# An antibody Fv against the helical face of a DUF2524 protein

A lone arginine stands among the acidic, polar and aliphatic side chains of this site, on a DUF2524 domain-containing protein from Bacillaceae. Every structure and binding outcome described here is a computational prediction, not a measurement.

Target sequence: MATRQSVENCLQQCEEVLRIASDEYTQGAKQEHYNDESYIEAQGLLQTAANEIETLVASGNLQQREQLKLMRNQIQQMQHNMIVLNR

Starting Fv: VH: QVQLVQSGAEVKKPGASVKVSCKASGYTFIGNDMHWVRQAPGQGLEWIGKIDIYNGEKHFNQKFEDRATLTVDRSTSTVYMELSSLRSEDTAVYYCAKTRVITMKYWGQGTTVTVSS VL: DIQMTQSPSSLSASVGDRVTITCRTSGNIGRKLAWYQQKPGKAPKLLIYNRKFLADAVPSRFSGSGSGTDYTLTISSLQPEDFATYYCQHYSKRSNTFGGGTKVEIK

Structure prediction before any mutation:
Amino acid sequence: MATRQSVENCLQQCEEVLRIASDEYTQGAKQEHYNDESYIEAQGLLQTAANEIETLVASGNLQQREQLKLMRNQIQQMQHNMIVLNR
Amino acid sequence: QVQLVQSGAEVKKPGASVKVSCKASGYTFIGNDMHWVRQAPGQGLEWIGKIDIYNGEKHFNQKFEDRATLTVDRSTSTVYMELSSLRSEDTAVYYCAKTRVITMKYWGQGTTVTVSS
Amino acid sequence: DIQMTQSPSSLSASVGDRVTITCRTSGNIGRKLAWYQQKPGKAPKLLIYNRKFLADAVPSRFSGSGSGTDYTLTISSLQPEDFATYYCQHYSKRSNTFGGGTKVEIK
């Protein structure tokens, strides 16, 4: 069973990851042939956040699962954006 | 909810070693690193090194690389920092700090180590 | 190895003043810079990460900016609880370096 605190911690960390990834995405969009170590690191943070969401969503109550699913959508959209930019 | 509780104050003689513990509680899934930072009286913060809790990978400030040892006991969620060949200038408060997604968000209460003859 | 030069080393200010603290690095650190506040007898408290993002519960009077080798912490209107020592930090997977600190004292 996911605790209230563990879900809140996860959502807060995901917001931090999104801020970092969005900043890296914005910097990458300004540069041709972007291949920055920090960009790749941010992609890794997104994947780790997605993995934790999947763990918590399985054991959350209705409200917790809705919050986590909304965050999952944001994480997945940023993952997609960063892959497309780097092609 | 994340709490880092460190072992108590130590008094040591020059040439000895000190081992400070840092017991973690609460959950984190991103960026499982434990850092050690010290602060001599009236001085600034000085990074000693870090250990990745998951895979044991370590990185050190070059100044401490030959004297500092970092270990982890995963069964007790405790990280240890050992500093050998102590000198009077090693007198300081030693902090553990845990990183998650960003830099050092969670800190222990500090452990005073005094090195005197 | 990145060297961090923080200035000034100390300053005196009055409540309500705008305070600016700078941190210069010996090389480009790629936006991975943090600011900490420390009061006597306490562990440091994270204020700013990734050069500009406020940590949780940090008042909006604190702001960070900079890029490359030059970074700035600004307190827009100094409050009594802001008298403390401030440290910048470069962080990476392999190394961390703190600046020398800036002590902000009441005038």

Numbering is sequential along each chain. Each candidate is built on and compared with the reference, the best design so far.

Initially, heavy-chain CDR-H3 lies over target Q13, E16 and V17. Light-chain CDR-L2 meets target R19 and D23, while CDR-L1 reaches target E24, S38 and E41.

## Around the target's arginine

The first candidate, heavy-chain I102→V + light-chain Y49→F + light-chain F53→P, is far less likely to bind, by the model. In the reference, heavy-chain I102 touches target E16, light-chain framework Y49 rests against target E16 and I20 and hydrogen-bonds to R19, and light-chain F53 covers target R19 and D23. The mutations remove a methyl group, a hydroxyl and an aromatic ring, but the candidate cannot be placed reliably and their effects cannot be separated.

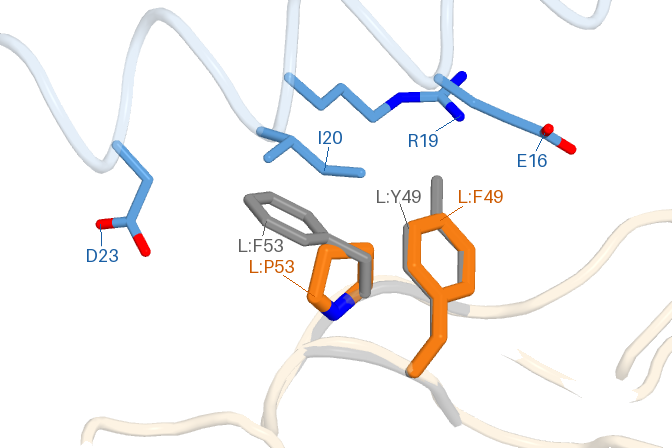
Light-chain Y49→F and F53→P, overlaid on the earlier pose, with old side chains in gray, new ones in orange and target E16, R19, I20 and D23 in blue. Here and below, any dashes link polar atoms that lie close in one sampled model; the text goes by what most predictions agree on, which may be fewer bonds.

Light-chain Y49→L alone is predicted to destabilize the complex severely. Again no dependable pose emerges. Leucine has neither tyrosine's reach nor its hydroxyl, so losing the hydrogen bond to target R19 is a plausible cause.

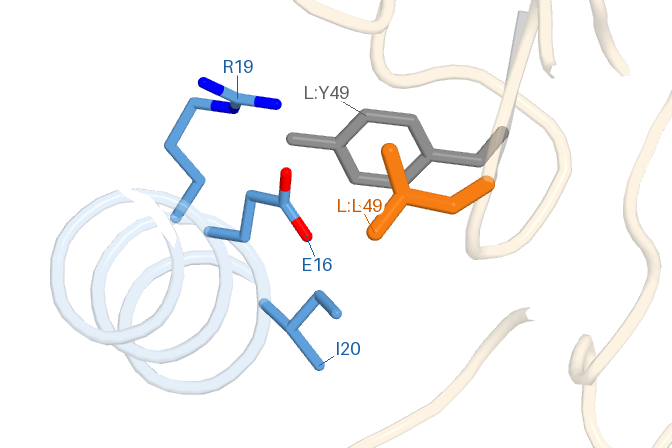
Light-chain Y49→L beside target E16, R19 and I20.

## Basic side chains and the acidic rim

Heavy-chain R100→G + light-chain K93→R is predicted to be highly damaging. The original residues, in CDR-H3 and CDR-L3, only graze target Q13 and E41 respectively, and the candidate's placement is uncertain. Such marginal contacts do not explain the result. Glycine may loosen CDR-H3, but that mutation is not isolated.

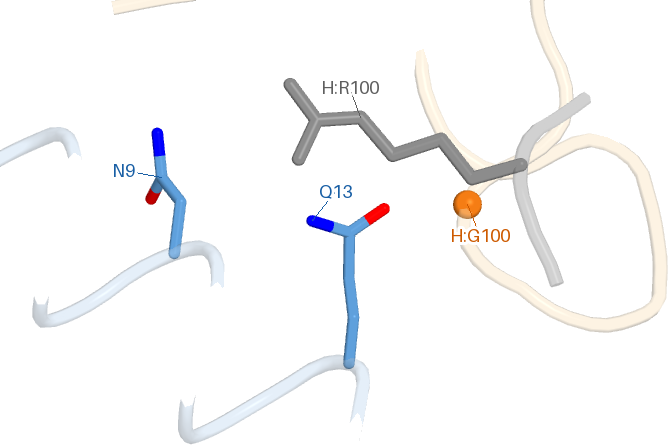
Heavy-chain R100→G, overlaid on the earlier pose, near target N9 and Q13.

Light-chain K32→R, in CDR-L1, is predicted to stabilize the complex. The lysine forms a salt bridge with target E41. Arginine keeps it, pairs with target E24 too, and lies against S38, hydrogen-bonding to its backbone. The broad guanidinium probably suits a spot where acceptors lie in several directions. Elsewhere, heavy-chain F29 and I30 engage target C10 and Q13 respectively, and light-chain D56 no longer crowds the like-charged target E16. This candidate becomes the reference.

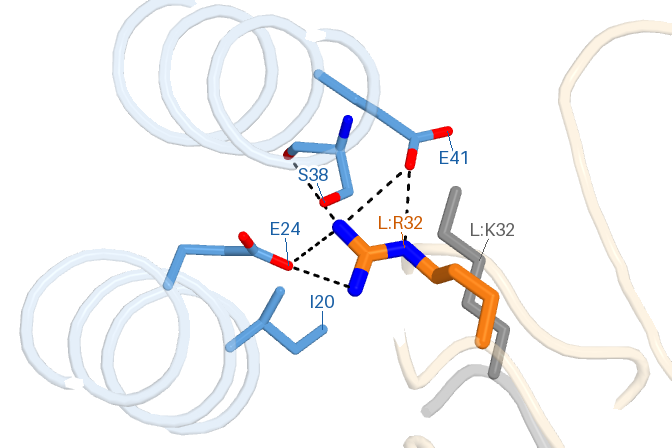
Light-chain K32→R among target I20, E24, S38 and E41.

With light-chain K93→S, predicted binding is reduced. The lysine's glancing contact with target E41 gives way to a hydrogen bond from the serine's backbone, and heavy-chain R100 gains one to target Q12. These gains do not explain the decline, though removing positive charge near an acidic surface may contribute.

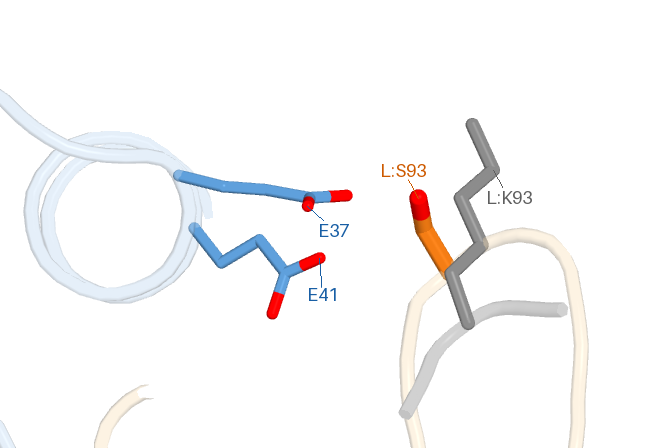
Light-chain K93→S near target E37 and E41.

Heavy-chain T28→Y + heavy-chain V101→S + light-chain R31→H is less likely to bind, by the model. Heavy-chain Y28 reaches target E52 and T55, where threonine only brushed Q13. Heavy-chain S101 hydrogen-bonds to target E16 but gives up valine's packing against Q13, E16, V17 and L45. Light-chain H31 offers target E24 a hydrogen bond in place of a salt bridge. The pose shifts, and heavy-chain F29 loses target C10 and E52. Lost nonpolar contact and lost charge could both matter.

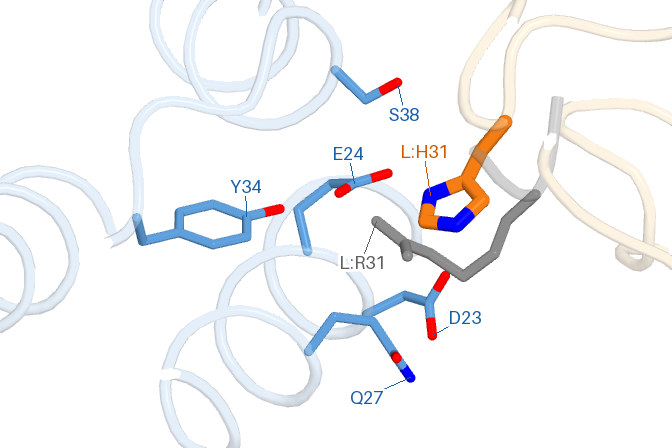
Light-chain R31→H with target D23, E24, Q27, Y34 and S38.

## The patch around target I20 and the CDR-H1 edge

Light-chain Y49→L, now on the reference carrying light-chain R32, is again predicted to be strongly damaging. This time the pose is interpretable: leucine still contacts target E16 and I20, but the hydrogen bond to R19 is gone, and heavy-chain I30 loses target A49. Nonpolar contact alone appears insufficient here.

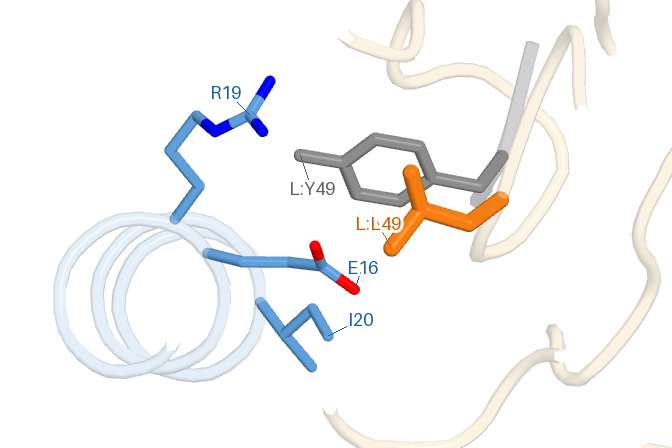
Light-chain Y49→L against target E16, R19 and I20.

Heavy-chain I30→E, in CDR-H1, is predicted to destabilize the complex. Isoleucine nestles against target Q13, V17 and A49, and its backbone hydrogen-bonds to Q13. Glutamate keeps no consistent contact, probably because a carboxylate is poorly suited to a partly nonpolar patch on an already acidic face.

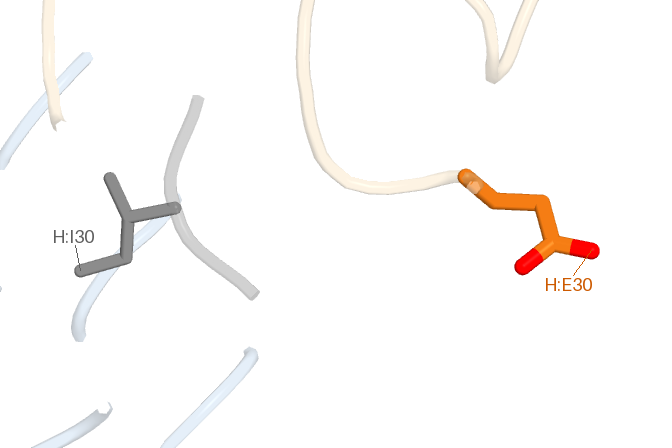
Heavy-chain I30→E, with the old binder overlaid on the new pose and no target residue close enough to draw.

Predicted binding falls sharply with light-chain N50→I. This CDR-L2 asparagine only skims target I20 and D23 in the reference. Isoleucine settles against I20, while light-chain Y49 loses that same residue and heavy-chain I30 loses its packing against target Q13. The branched, nonpolar side chain may displace its neighbour, and it has nothing to offer the carboxylate of D23.

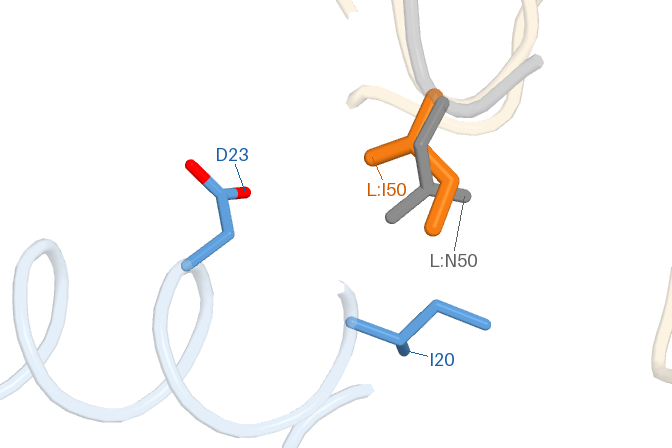
Light-chain N50→I beside target I20 and D23.

## The heavy-chain loops

Heavy-chain I30→F + E57→N + R100→G is much less likely to bind, by the model. The pose shifts, with F30 meeting target Q47 and N51 instead of the patch that isoleucine occupied. In CDR-H2, N57 grazes target E37, where glutamate had no regular partner. G100 loses arginine's contact with target Q13 and salt bridge to E16. Light-chain Y49 and R51 also lose their bonds to target R19 and D23. Extra bulk at position 30 or flexibility at 100 might drive the rearrangement.

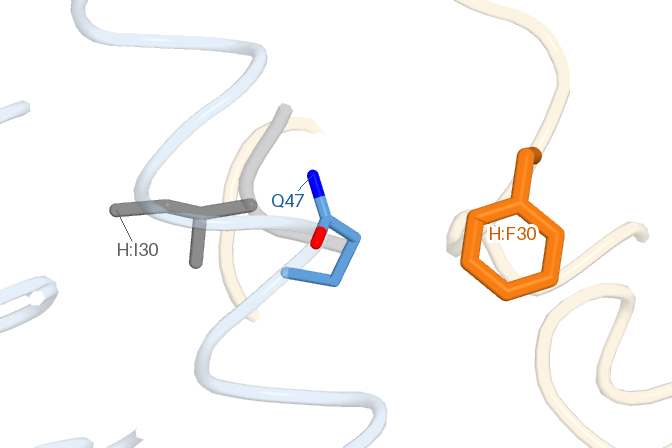
Heavy-chain I30→F near target Q47, with the old binder overlaid on the new pose.

Heavy-chain F29→N + M34→F + R100→N is predicted to be advantageous. N29 gives up phenylalanine's contacts with target C10 and Q13 but stays against E52 and hydrogen-bonds to it. N100 replaces the salt bridge to target E16 with a hydrogen bond and close packing, and its backbone bonds to Q13. Position 34 stays off the interface, while heavy-chain T28 gains a hydrogen bond to target Q13 and I30 reaches E52. Compact amides seem to fit this polar surface, though no single mutation can be credited. All three pass into the new reference.

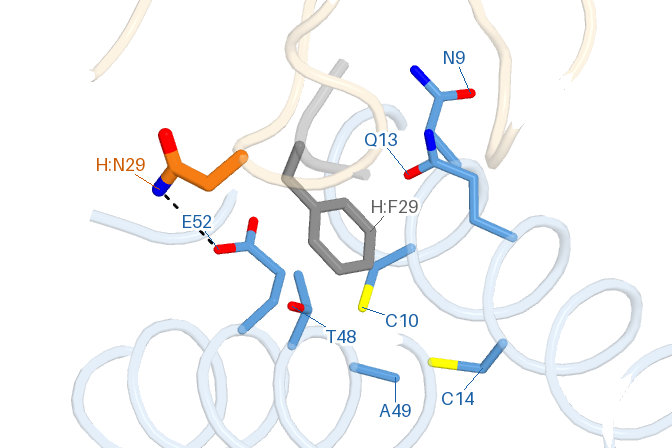
Heavy-chain F29→N with target N9, C10, Q13, C14, T48, A49 and E52.

Predicted binding is improved by heavy-chain I102→L + light-chain A55→Q. In this reference the isoleucine lies against target I20 and L45; leucine keeps L45 and exchanges I20 for E41. Light-chain Q55, in CDR-L2, just reaches target E16, which alanine did not. Leucine's shape may fit better, but these modest changes do not clearly account for the gain. Both mutations enter the reference.

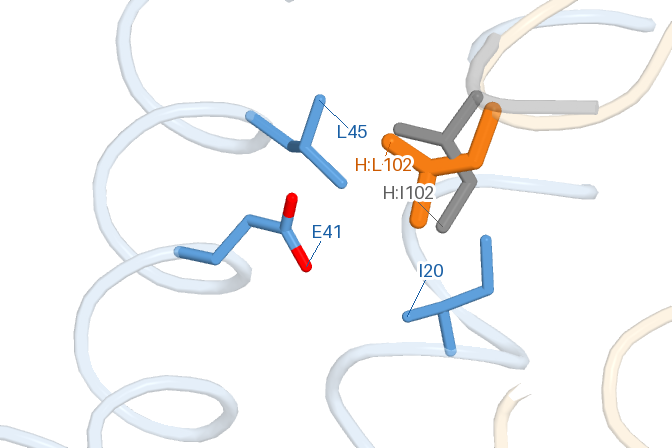
Heavy-chain I102→L among target I20, E41 and L45.

Heavy-chain N100→Y + L102→F is predicted to destabilize the complex greatly. Tyrosine contacts target Q13 and E16 but loses the asparagine's hydrogen bonds to Q12, Q13 and E16. Phenylalanine adds target I20 to leucine's contacts, yet light-chain R32 loses its bonds to target E24 and the S38 backbone. The rings may be too bulky together to preserve the surrounding polar network.

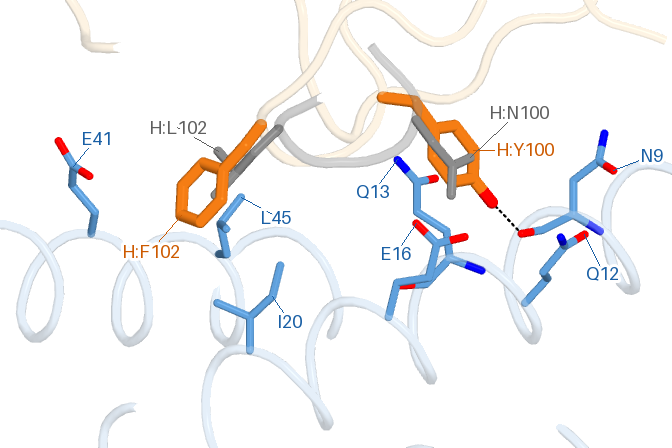
Heavy-chain N100→Y and L102→F with target N9, Q12, Q13, E16, I20, E41 and L45.

## CDR-L2 and target D23

Light-chain N50→D + D56→P leaves predicted binding essentially unchanged. Asparagine hydrogen-bonds to target D23 in this reference, whereas aspartate leans against I20 and brings a like charge near D23. Proline drops a faint contact with target Q12. Removing one negative charge may offset adding another, but the reference stays as it is.

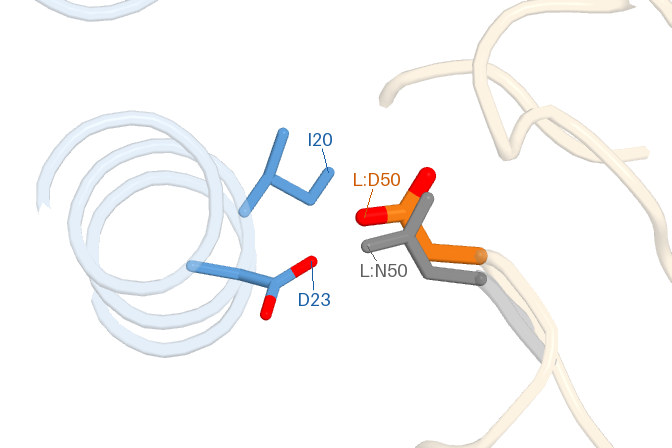
Light-chain N50→D beside target I20 and D23.

Heavy-chain I30→V + light-chain N50→Q + light-chain R51→Y is predicted to be tolerated, with no clear gain. Valine retains target Q13 and E52 but loses A49. Glutamine keeps the hydrogen bond to target D23, adds one to E24 and touches I20. Tyrosine gives up arginine's salt bridge to D23, and light-chain R31 loses its bond to target S38. Gains and losses may cancel, and these mutations are not kept.

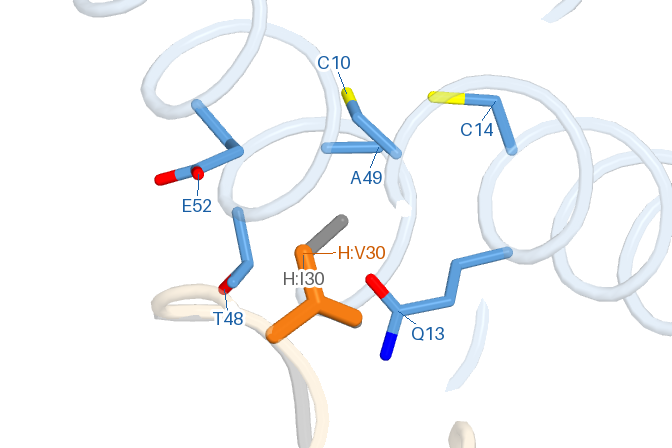
Heavy-chain I30→V with target C10, Q13, C14, T48, A49 and E52.

## What the target asks of a binder

The best design carries heavy-chain F29→N + M34→F + R100→N + I102→L and light-chain K32→R + A55→Q. Its modelled interface is confident, and its predicted binding is greatly improved over the start.

Final Fv: VH: QVQLVQSGAEVKKPGASVKVSCKASGYTNIGNDFHWVRQAPGQGLEWIGKIDIYNGEKHFNQKFEDRATLTVDRSTSTVYMELSSLRSEDTAVYYCAKTNVLTMKYWGQGTTVTVSS VL: DIQMTQSPSSLSASVGDRVTITCRTSGNIGRRLAWYQQKPGKAPKLLIYNRKFLQDAVPSRFSGSGSGTDYTLTISSLQPEDFATYYCQHYSKRSNTFGGGTKVEIK

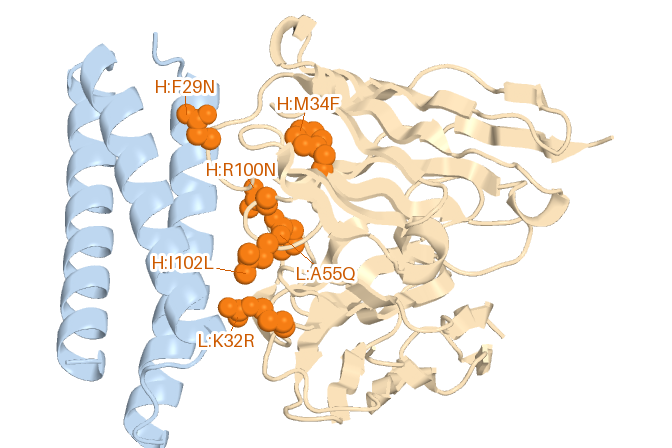
The final complex, with the target in pale blue, the binder in pale orange and side chains that differ from the start as orange spheres.

On the light chain, the predictions favor arginine at 32, spanning target E24 and E41, and tyrosine at 49, reaching R19. These are the best-supported choices, since single mutations test them. Position 50 appears to prefer a polar side chain. R31 pairs with target E24, and R51, K52 and F53 surround D23, although R51 can be replaced alongside other mutations.

On the heavy chain, the predictions favor moderate aliphatic side chains at 30, 101 and 102, against the surface formed by target Q13, V17, L45 and A49. They also favor asparagines at 29 and 100, bonding to target E52 and to Q12, Q13 and E16 respectively. Much of this evidence comes from combined mutations.

The predictions disfavor aliphatic replacements at light-chain 49 and 50, serine at light-chain 93 and glutamate at heavy-chain 30. Less certainly, they argue against glycine at heavy-chain 100 and aromatic rings at heavy-chain 30, 100 and 102.